Substitutions in a minibinder against a Parabacteroides lipocalin-like protein

The binder covered a patch of loops and adjoining strands on a lipocalin-like domain-containing protein from Parabacteroides. The surface comprised a loop bearing a proline and two tyrosines, a turn carrying an aspartate, and a stretch presenting a glutamate and a methionine. All structures and outcomes described here were predicted by computation, and none was measured.

Target sequence: MKTNMGKVFTTLLCMMMCLSLYAQGFTPDMVVGLWNFSAPNAPYGYQEGTCQIKKTGENLSAVFTISGTEMTVKEIKKESNTYKCNFYVDGTYVSLIFKQEDKKQLVGKANAEGMVIPITFTKIIKAVQAR

Starting binder, 79 residues: DEFYEALRFMERSENPEFKKQYRFYRRLLRRLERLRAEERRAGGRRRREIRRERRQIERRLRIMQRAMRREERRRRRAA

A model of the two together, with the target as the first chain:
Amino acid sequence: MKTNMGKVFTTLLCMMMCLSLYAQGFTPDMVVGLWNFSAPNAPYGYQEGTCQIKKTGENLSAVFTISGTEMTVKEIKKESNTYKCNFYVDGTYVSLIFKQEDKKQLVGKANAEGMVIPITFTKIIKAVQAR
Amino acid sequence: DEFYEALRFMERSENPEFKKQYRFYRRLLRRLERLRAEERRAGGRRRREIRRERRQIERRLRIMQRAMRREERRRRRAA
């Protein structure tokens, strides 16, 4: 089964590392989809809404919808189990960090002008109940 | 203007939540003023784009005002 153990092992490790990176770049990320978000400590009018996370090629992006107005996030970077992005909300620079808590929940923090605002995302379930 | 009245209300409030809202509301109001000035100078497509953003900012300011008034009524009933 194992011949040329040193060479085979090195080749397998390299391929596993490449496959791991490849899989993350081309495997559907569980954060992709439509989410409700809640941020009770945000300014009024920004405490709830939706977030559509999409993957195009290797790029994760999002659109937040707050009271019928869209806020575009051009890039979400994944670093280990953490997702990070920066964008403008009505002229205010916002830094967002979040992680997946389970299949249907993301949890994170938004930083706007030094204020740390906890934010929770809940996967939107269509009219037909999802288990 | 109605937005400046709301701004002064937030500034004078002893409610810590409204004091947090004050800084963000003020920033939006300053952005509105800049958009108004730019709209007067612009024409054509540029003016229409500015008008759209101005109306968006006005809508957000009104949403914040309504939410603030609902919260104030809620607190008065609880007190």

Binder helix 2 lay against target Pro43, Tyr44, Tyr46, Thr92, Glu113 and Met115. Helix 3 shared the two tyrosines and also reached target Thr69 and Asp90. Each trial made substitutions in the best binder so far, called the reference, and was compared with it.

Trial 1. R59H replaced a helix 3 arginine that only grazed target Thr69. The variant scored level with the reference and was not kept. His59 grazed target Ser67 instead, suggesting a position too peripheral to matter much.

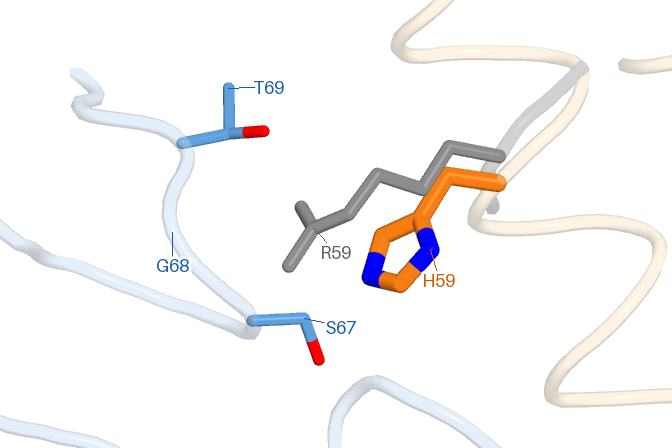
R59H, with the old side chain in gray, the new one in orange, and target Ser67, Gly68 and Thr69 in blue. The close-ups each come from a single predicted structure, whose polar contacts are dashed; only those that persist from model to model count as bonds in the text.

Trial 2. K20I changed a helix 2 lysine that rested against target Met115. The predicted effect was positive, and the variant became the reference. Ile20 kept that contact, although binder Met64 lost its contact with target Tyr44. A nonpolar side chain probably suited the methionine better than a charged one.

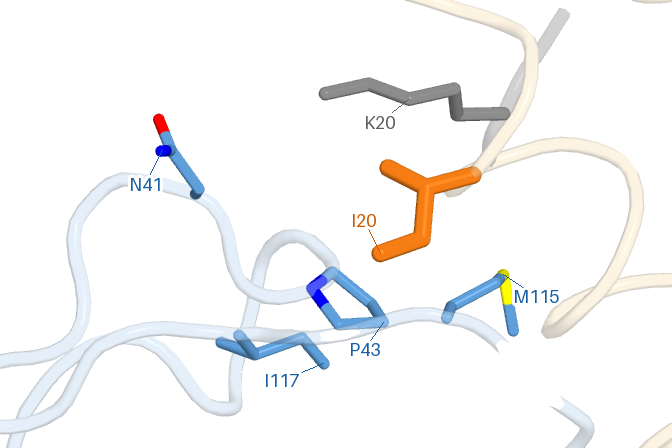
K20I beside target Pro43, Met115 and Ile117.

Trial 3. I57V shortened a helix 3 side chain that lay against target Asp90. It was predicted to impair binding and was dropped. Val57 made no consistent contact with the target, so losing one carbon apparently left it too short to reach the aspartate.

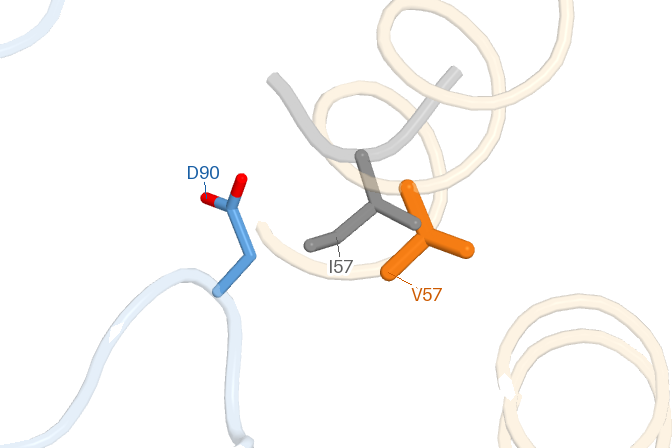
I57V and target Asp90.

Trial 4. R12N/R23P/A67G/M68V spanned three helices. Binder Arg12 had no regular target partner, Arg23 brushed target Met115, and Ala67 and Met68 both leaned on target Tyr44. The set scored below the reference and was discarded. Asn12 stayed clear, Pro23 settled against Met115, Gly67 hardly reached Tyr44, and Val68 stayed against it. Binder Glu17 gained packing and a hydrogen bond with Tyr44. These contacts did not readily explain the result. Proline and glycine may have destabilized their helices, but neither was tested alone.

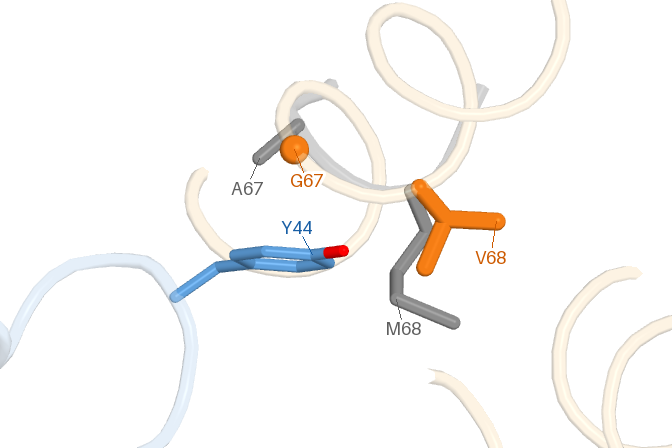
M68V and A67G next to target Tyr44.

Trial 5. I20V/R23H/R59Y/R60N altered both contacting helices. Binder Ile20 and, more faintly, Arg23 touched target Met115, while Arg59 skimmed target Ser67 and Thr69. Binder Arg60 lay against target Tyr46, Ile66 and Asp90, with a hydrogen bond to the Ile66 backbone and a salt bridge to Asp90. The predicted effect was strongly negative, and the reference stood. The variant could not be placed reliably on the target, leaving its contacts unknown. Short, neutral Asn60 could not have formed the salt bridge, making it a plausible cause among the four changes.

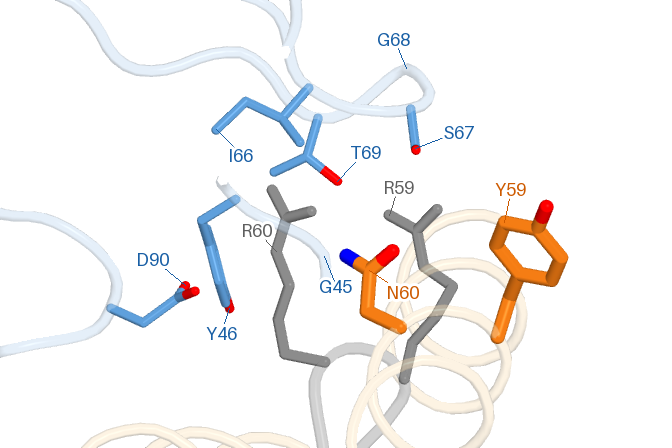
R60N and R59Y near target Tyr46, Ile66, Thr69 and Asp90.

Trial 6. I20V/Q21I/M68Y changed Ile20, against target Met115, and Met68, against target Tyr44, along with Gln21, which touched target Pro43 and Tyr44 and hydrogen-bonded to the Tyr44 backbone. The variant scored below the reference and was set aside. Val20 still met Met115, and Tyr68 both contacted Tyr44 and bonded to its backbone, but Ile21 retained only Pro43. Isoleucine's side chain cannot hydrogen-bond, which may have cost more than the new tyrosine supplied.

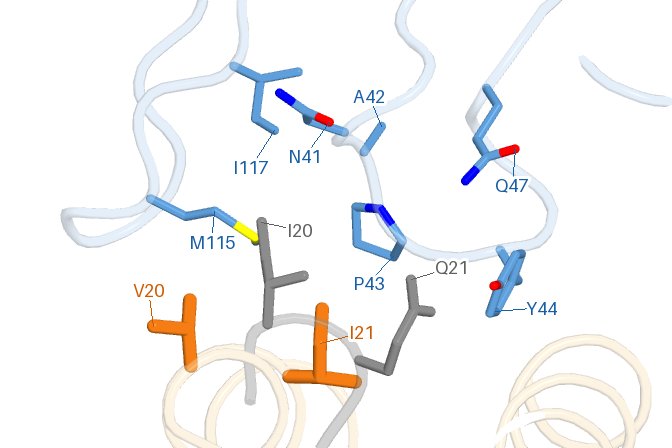
Q21I and I20V with target Pro43, Tyr44 and Met115.

Trial 7. R23Q/R31L removed two helix 2 arginines, the first lightly touching target Met115 and the second resting on target Gly91. The pair was predicted to improve binding and was carried forward. Gln23 had no persistent contact, and Leu31 only brushed target Asp90 and Gly91. The contacts offered no explanation for the gain.

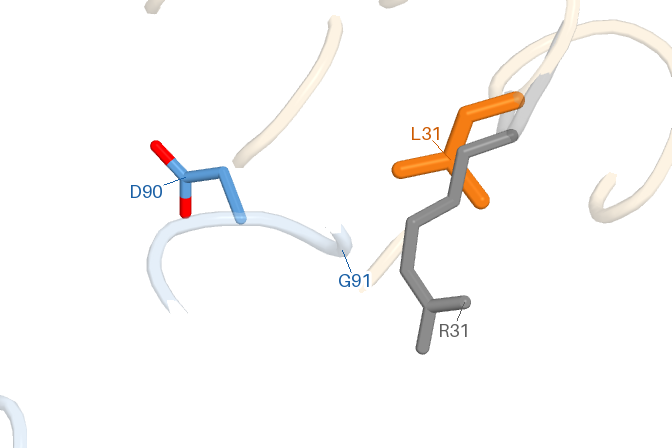
R31L beside target Asp90 and Gly91.

Trial 8. Q56H replaced a helix 3 glutamine that lay on target Thr69 and hydrogen-bonded to target Asp90. This variant scored above the reference and took its place. His56 preserved both interactions and also packed against Asp90. Binder Arg60 gained a hydrogen bond to the target Gly45 backbone while losing its packing against Ile66, and binder Met64 reached target Pro43. The histidine ring probably added contact surface while still providing a hydrogen-bond donor.

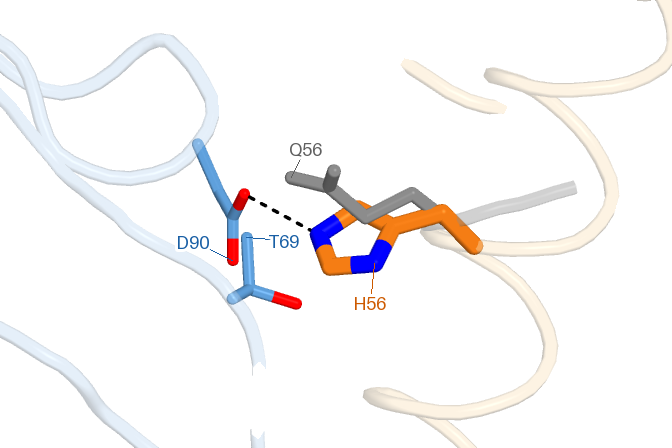
Q56H with target Thr69 and Asp90.

Trial 9. F18W/Q21I/H56N/R59S included two peripheral residues: Phe18 grazed target Tyr44, and Arg59 had no stable contact. Binder Gln21 touched target Pro43 and Tyr44 and bonded to the backbones of Ala42 and Tyr44, while binder His56 engaged target Thr69 and Asp90. The combination scored far below the reference and was rejected. No dependable binding arrangement emerged. Disturbing hydrogen bonds on both helices at once was a possible reason, though the individual effects could not be separated.

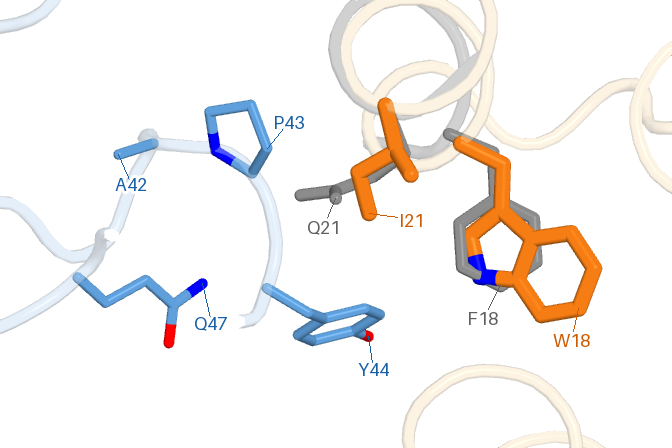
Q21I and F18W near target Ala42, Pro43 and Tyr44.

Trial 10. L31R/M64I/A67G changed residues that, respectively, brushed target Asp90, sat against target Pro43 and sat against target Tyr44. The predicted effect was positive, and all three entered the reference. The restored Arg31 packed against target Asp90 and Gly91, and Ile64 stayed on Pro43. Gly67 scarcely touched Tyr44, but binder Ile63 now met it. Positive charge near the aspartate or repacking around the tyrosine could have helped.

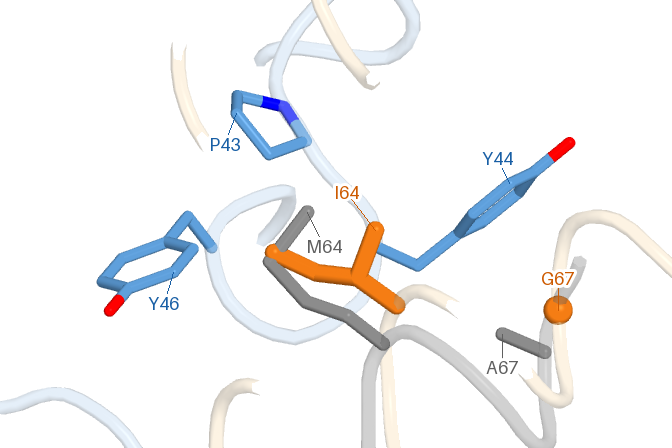
M64I and A67G beside target Pro43, Tyr44 and Tyr46.

Trial 11. F18I/H56R/M68V replaced Phe18 and Met68, in faint and closer contact with target Tyr44 respectively, and His56, which touched target Thr69 and Asp90 and hydrogen-bonded to the latter. The set was predicted to impair binding and was not retained. Ile18 had no regular contact, Val68 remained on Tyr44, and Arg56 merely lay against Asp90. Binder Glu17 gained a hydrogen bond to Tyr44, but binder Ile20 lost target Pro43, and binder Phe24 lost target Tyr46 and Thr92. The longer arginine may have fitted poorly, and the looser packing of helix 2 probably contributed.

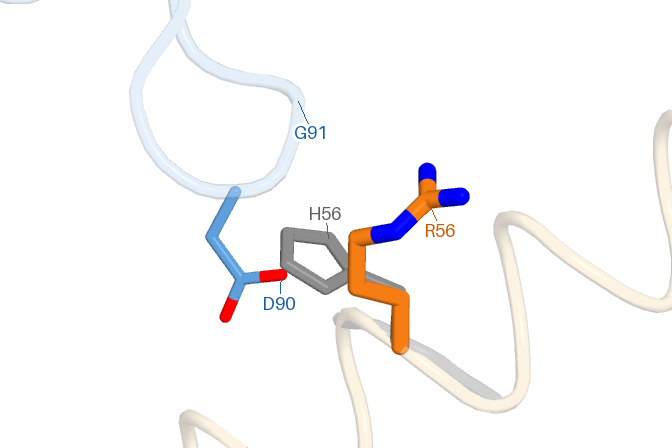
H56R near target Asp90 and Gly91, with the old binder overlaid on the new pose.

Trial 12. R60Y exchanged the arginine that rested on target Tyr46, bonded to the target Gly45 and Ile66 backbones, and formed a salt bridge with Asp90. It scored below the reference, so arginine stayed. The binder adopted a different pose, with Tyr60 against target Pro43, Ala112, Glu113 and Met115. Arginine's charge and multiple hydrogen-bond donors likely helped fix the original orientation in a way that tyrosine could not.

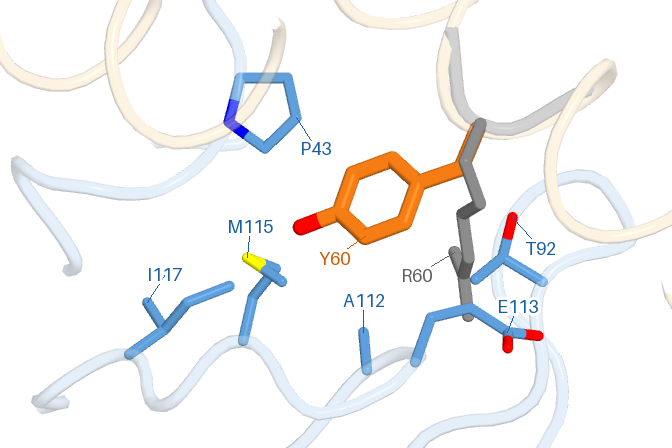
R60Y with target Pro43, Ala112, Glu113 and Met115, the old binder superimposed on the new pose.

Trial 13. Q21N/R27L/M68V/R70E altered Gln21, bonded to the target Ala42 and Tyr44 backbones, and Arg27, which touched target Thr92 and formed a salt bridge with target Glu113. Binder Met68 lay on Tyr44, and Arg70 had no consistent target partner. The four together were predicted to improve binding and gave the next reference. Asn21 kept the Tyr44 backbone bond and the packing against target Pro43 and Tyr44. Leu27 rested against Glu113, Val68 stayed on Tyr44, and Glu70 remained clear. The contacts did not account for the gain, but the Ala42 bond and Glu113 salt bridge appeared dispensable here.

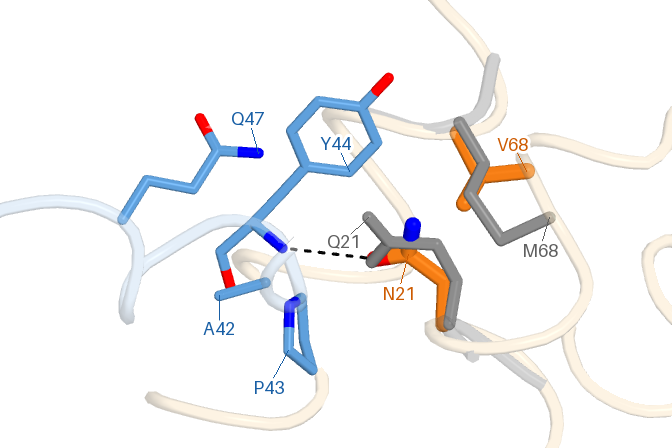
Q21N and M68V near target Ala42, Pro43 and Tyr44.

Trial 14. Q23R restored the starting residue where glutamine now lay against target Met115. The predicted effect was neutral, and glutamine was retained. Arg23 kept that contact and added a hydrogen bond to the target Glu113 backbone, perhaps offset by the cost of ordering a flexible side chain.

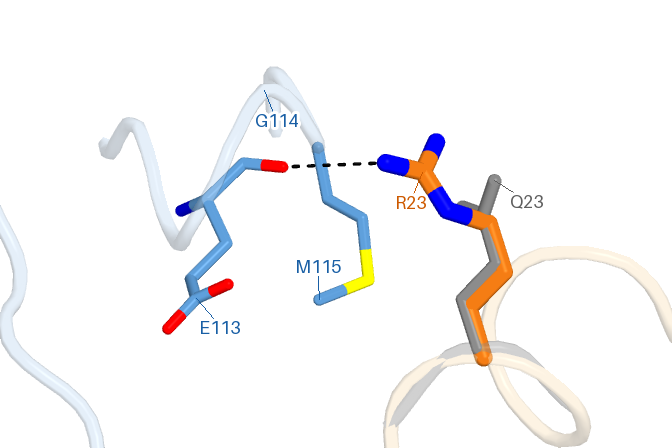
Q23R beside target Glu113, Gly114 and Met115.

Trial 15. Q23L/R31Y changed the helix 2 residues lying on target Met115 and Gly91. The pair scored about even with the reference and was not adopted. Leu23 met Met115, and Tyr31 covered target Asp90 and Gly91. Both positions seemed tolerant of quite different chemistry.

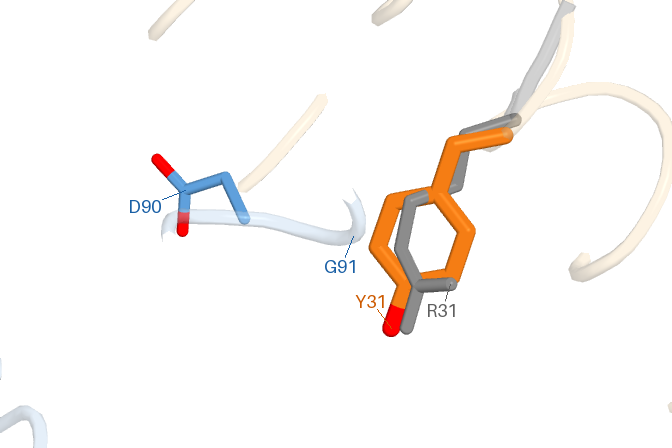
R31Y with target Asp90 and Gly91.

Trial 16. H56R/I64M replaced His56, which touched target Thr69 and bonded to target Asp90, and Ile64, which sat on target Pro43. The predicted effect was negative, leaving the reference unchanged. Arg56 kept Thr69 and formed a salt bridge with Asp90, while Met64 reached both Pro43 and target Tyr46. Binder Arg60 gained packing against target Ile66 but lost its bond to the Gly45 backbone. A second arginine at Asp90 may have disturbed Arg60, although the methionine could also have been responsible.

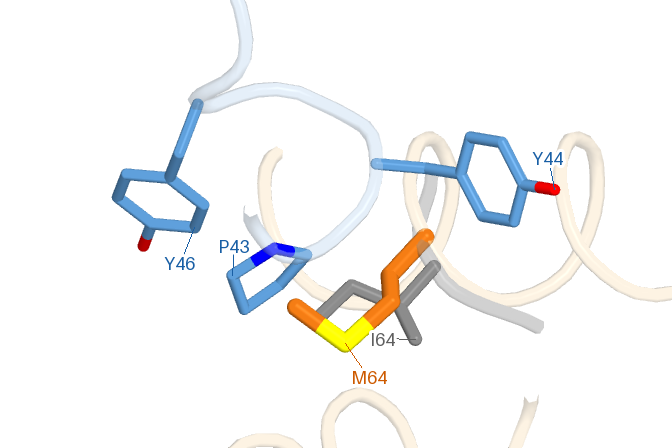
I64M near target Pro43, Tyr44 and Tyr46.

Trial 17. E17G removed a helix 2 side chain with no lasting target contact. Predicted binding was essentially unchanged, and glutamate stayed. Gly17 likewise made no regular contact, consistent with a position that contributed little to the interface.

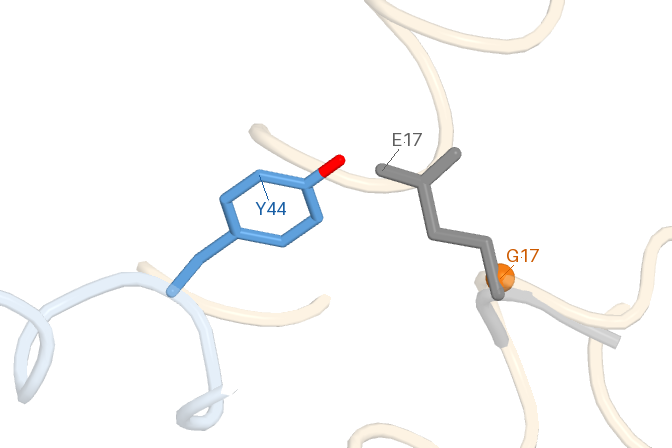
E17G and target Tyr44.

The best design was the reference established in trial 13, which scored far above the start and had a confidently predicted interface. It carried K20I/Q21N/R23Q/R27L/Q56H/M64I/A67G/M68V/R70E.

Final sequence: DEFYEALRFMERSENPEFKINYQFYRLLLRRLERLRAEERRAGGRRRREIRRERRHIERRLRIIQRGVREEERRRRRAA

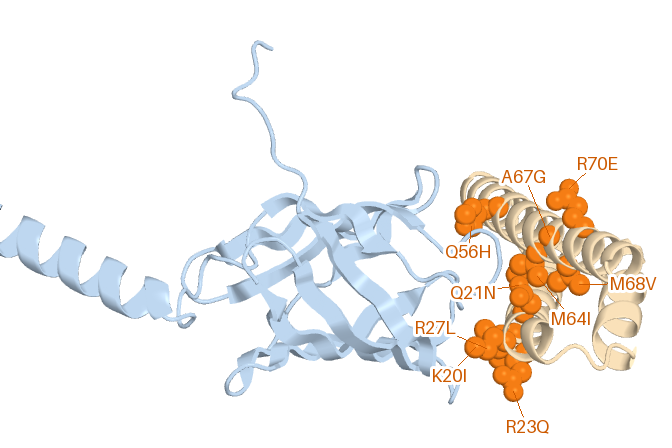
The final complex, with the target in pale blue, the binder in pale orange, and side chains that differ from the start as orange spheres.

Around target Asp90, the predictions favored three helix 3 residues, each supported by a single substitution. These were arginine at 60 for a salt bridge and backbone hydrogen bonds, histidine at 56 as a compact donor, and isoleucine at 57 for reach. On helix 2 they favored nonpolar isoleucine over lysine at 20, where it finally lay against target Pro43 and Ile117.

At the target's Pro43–Tyr46 loop, the favored design had an amide at binder position 21 bonding to the Tyr44 backbone, with nonpolar packing from Ile64 and Val68, although that evidence came only from combined substitutions. Binder Phe24 spanned target Pro43, Tyr46, Thr92 and Met115 but was never varied. Binder positions 17, 23, 31 and 59 appeared more permissive.

The predictions argued against replacing binder Arg60 or shortening Ile57. Less certainly, because other changes accompanied them, they disfavored valine at 20, isoleucine at 21, proline within helix 2, and arginine at 56, even when that arginine added a salt bridge.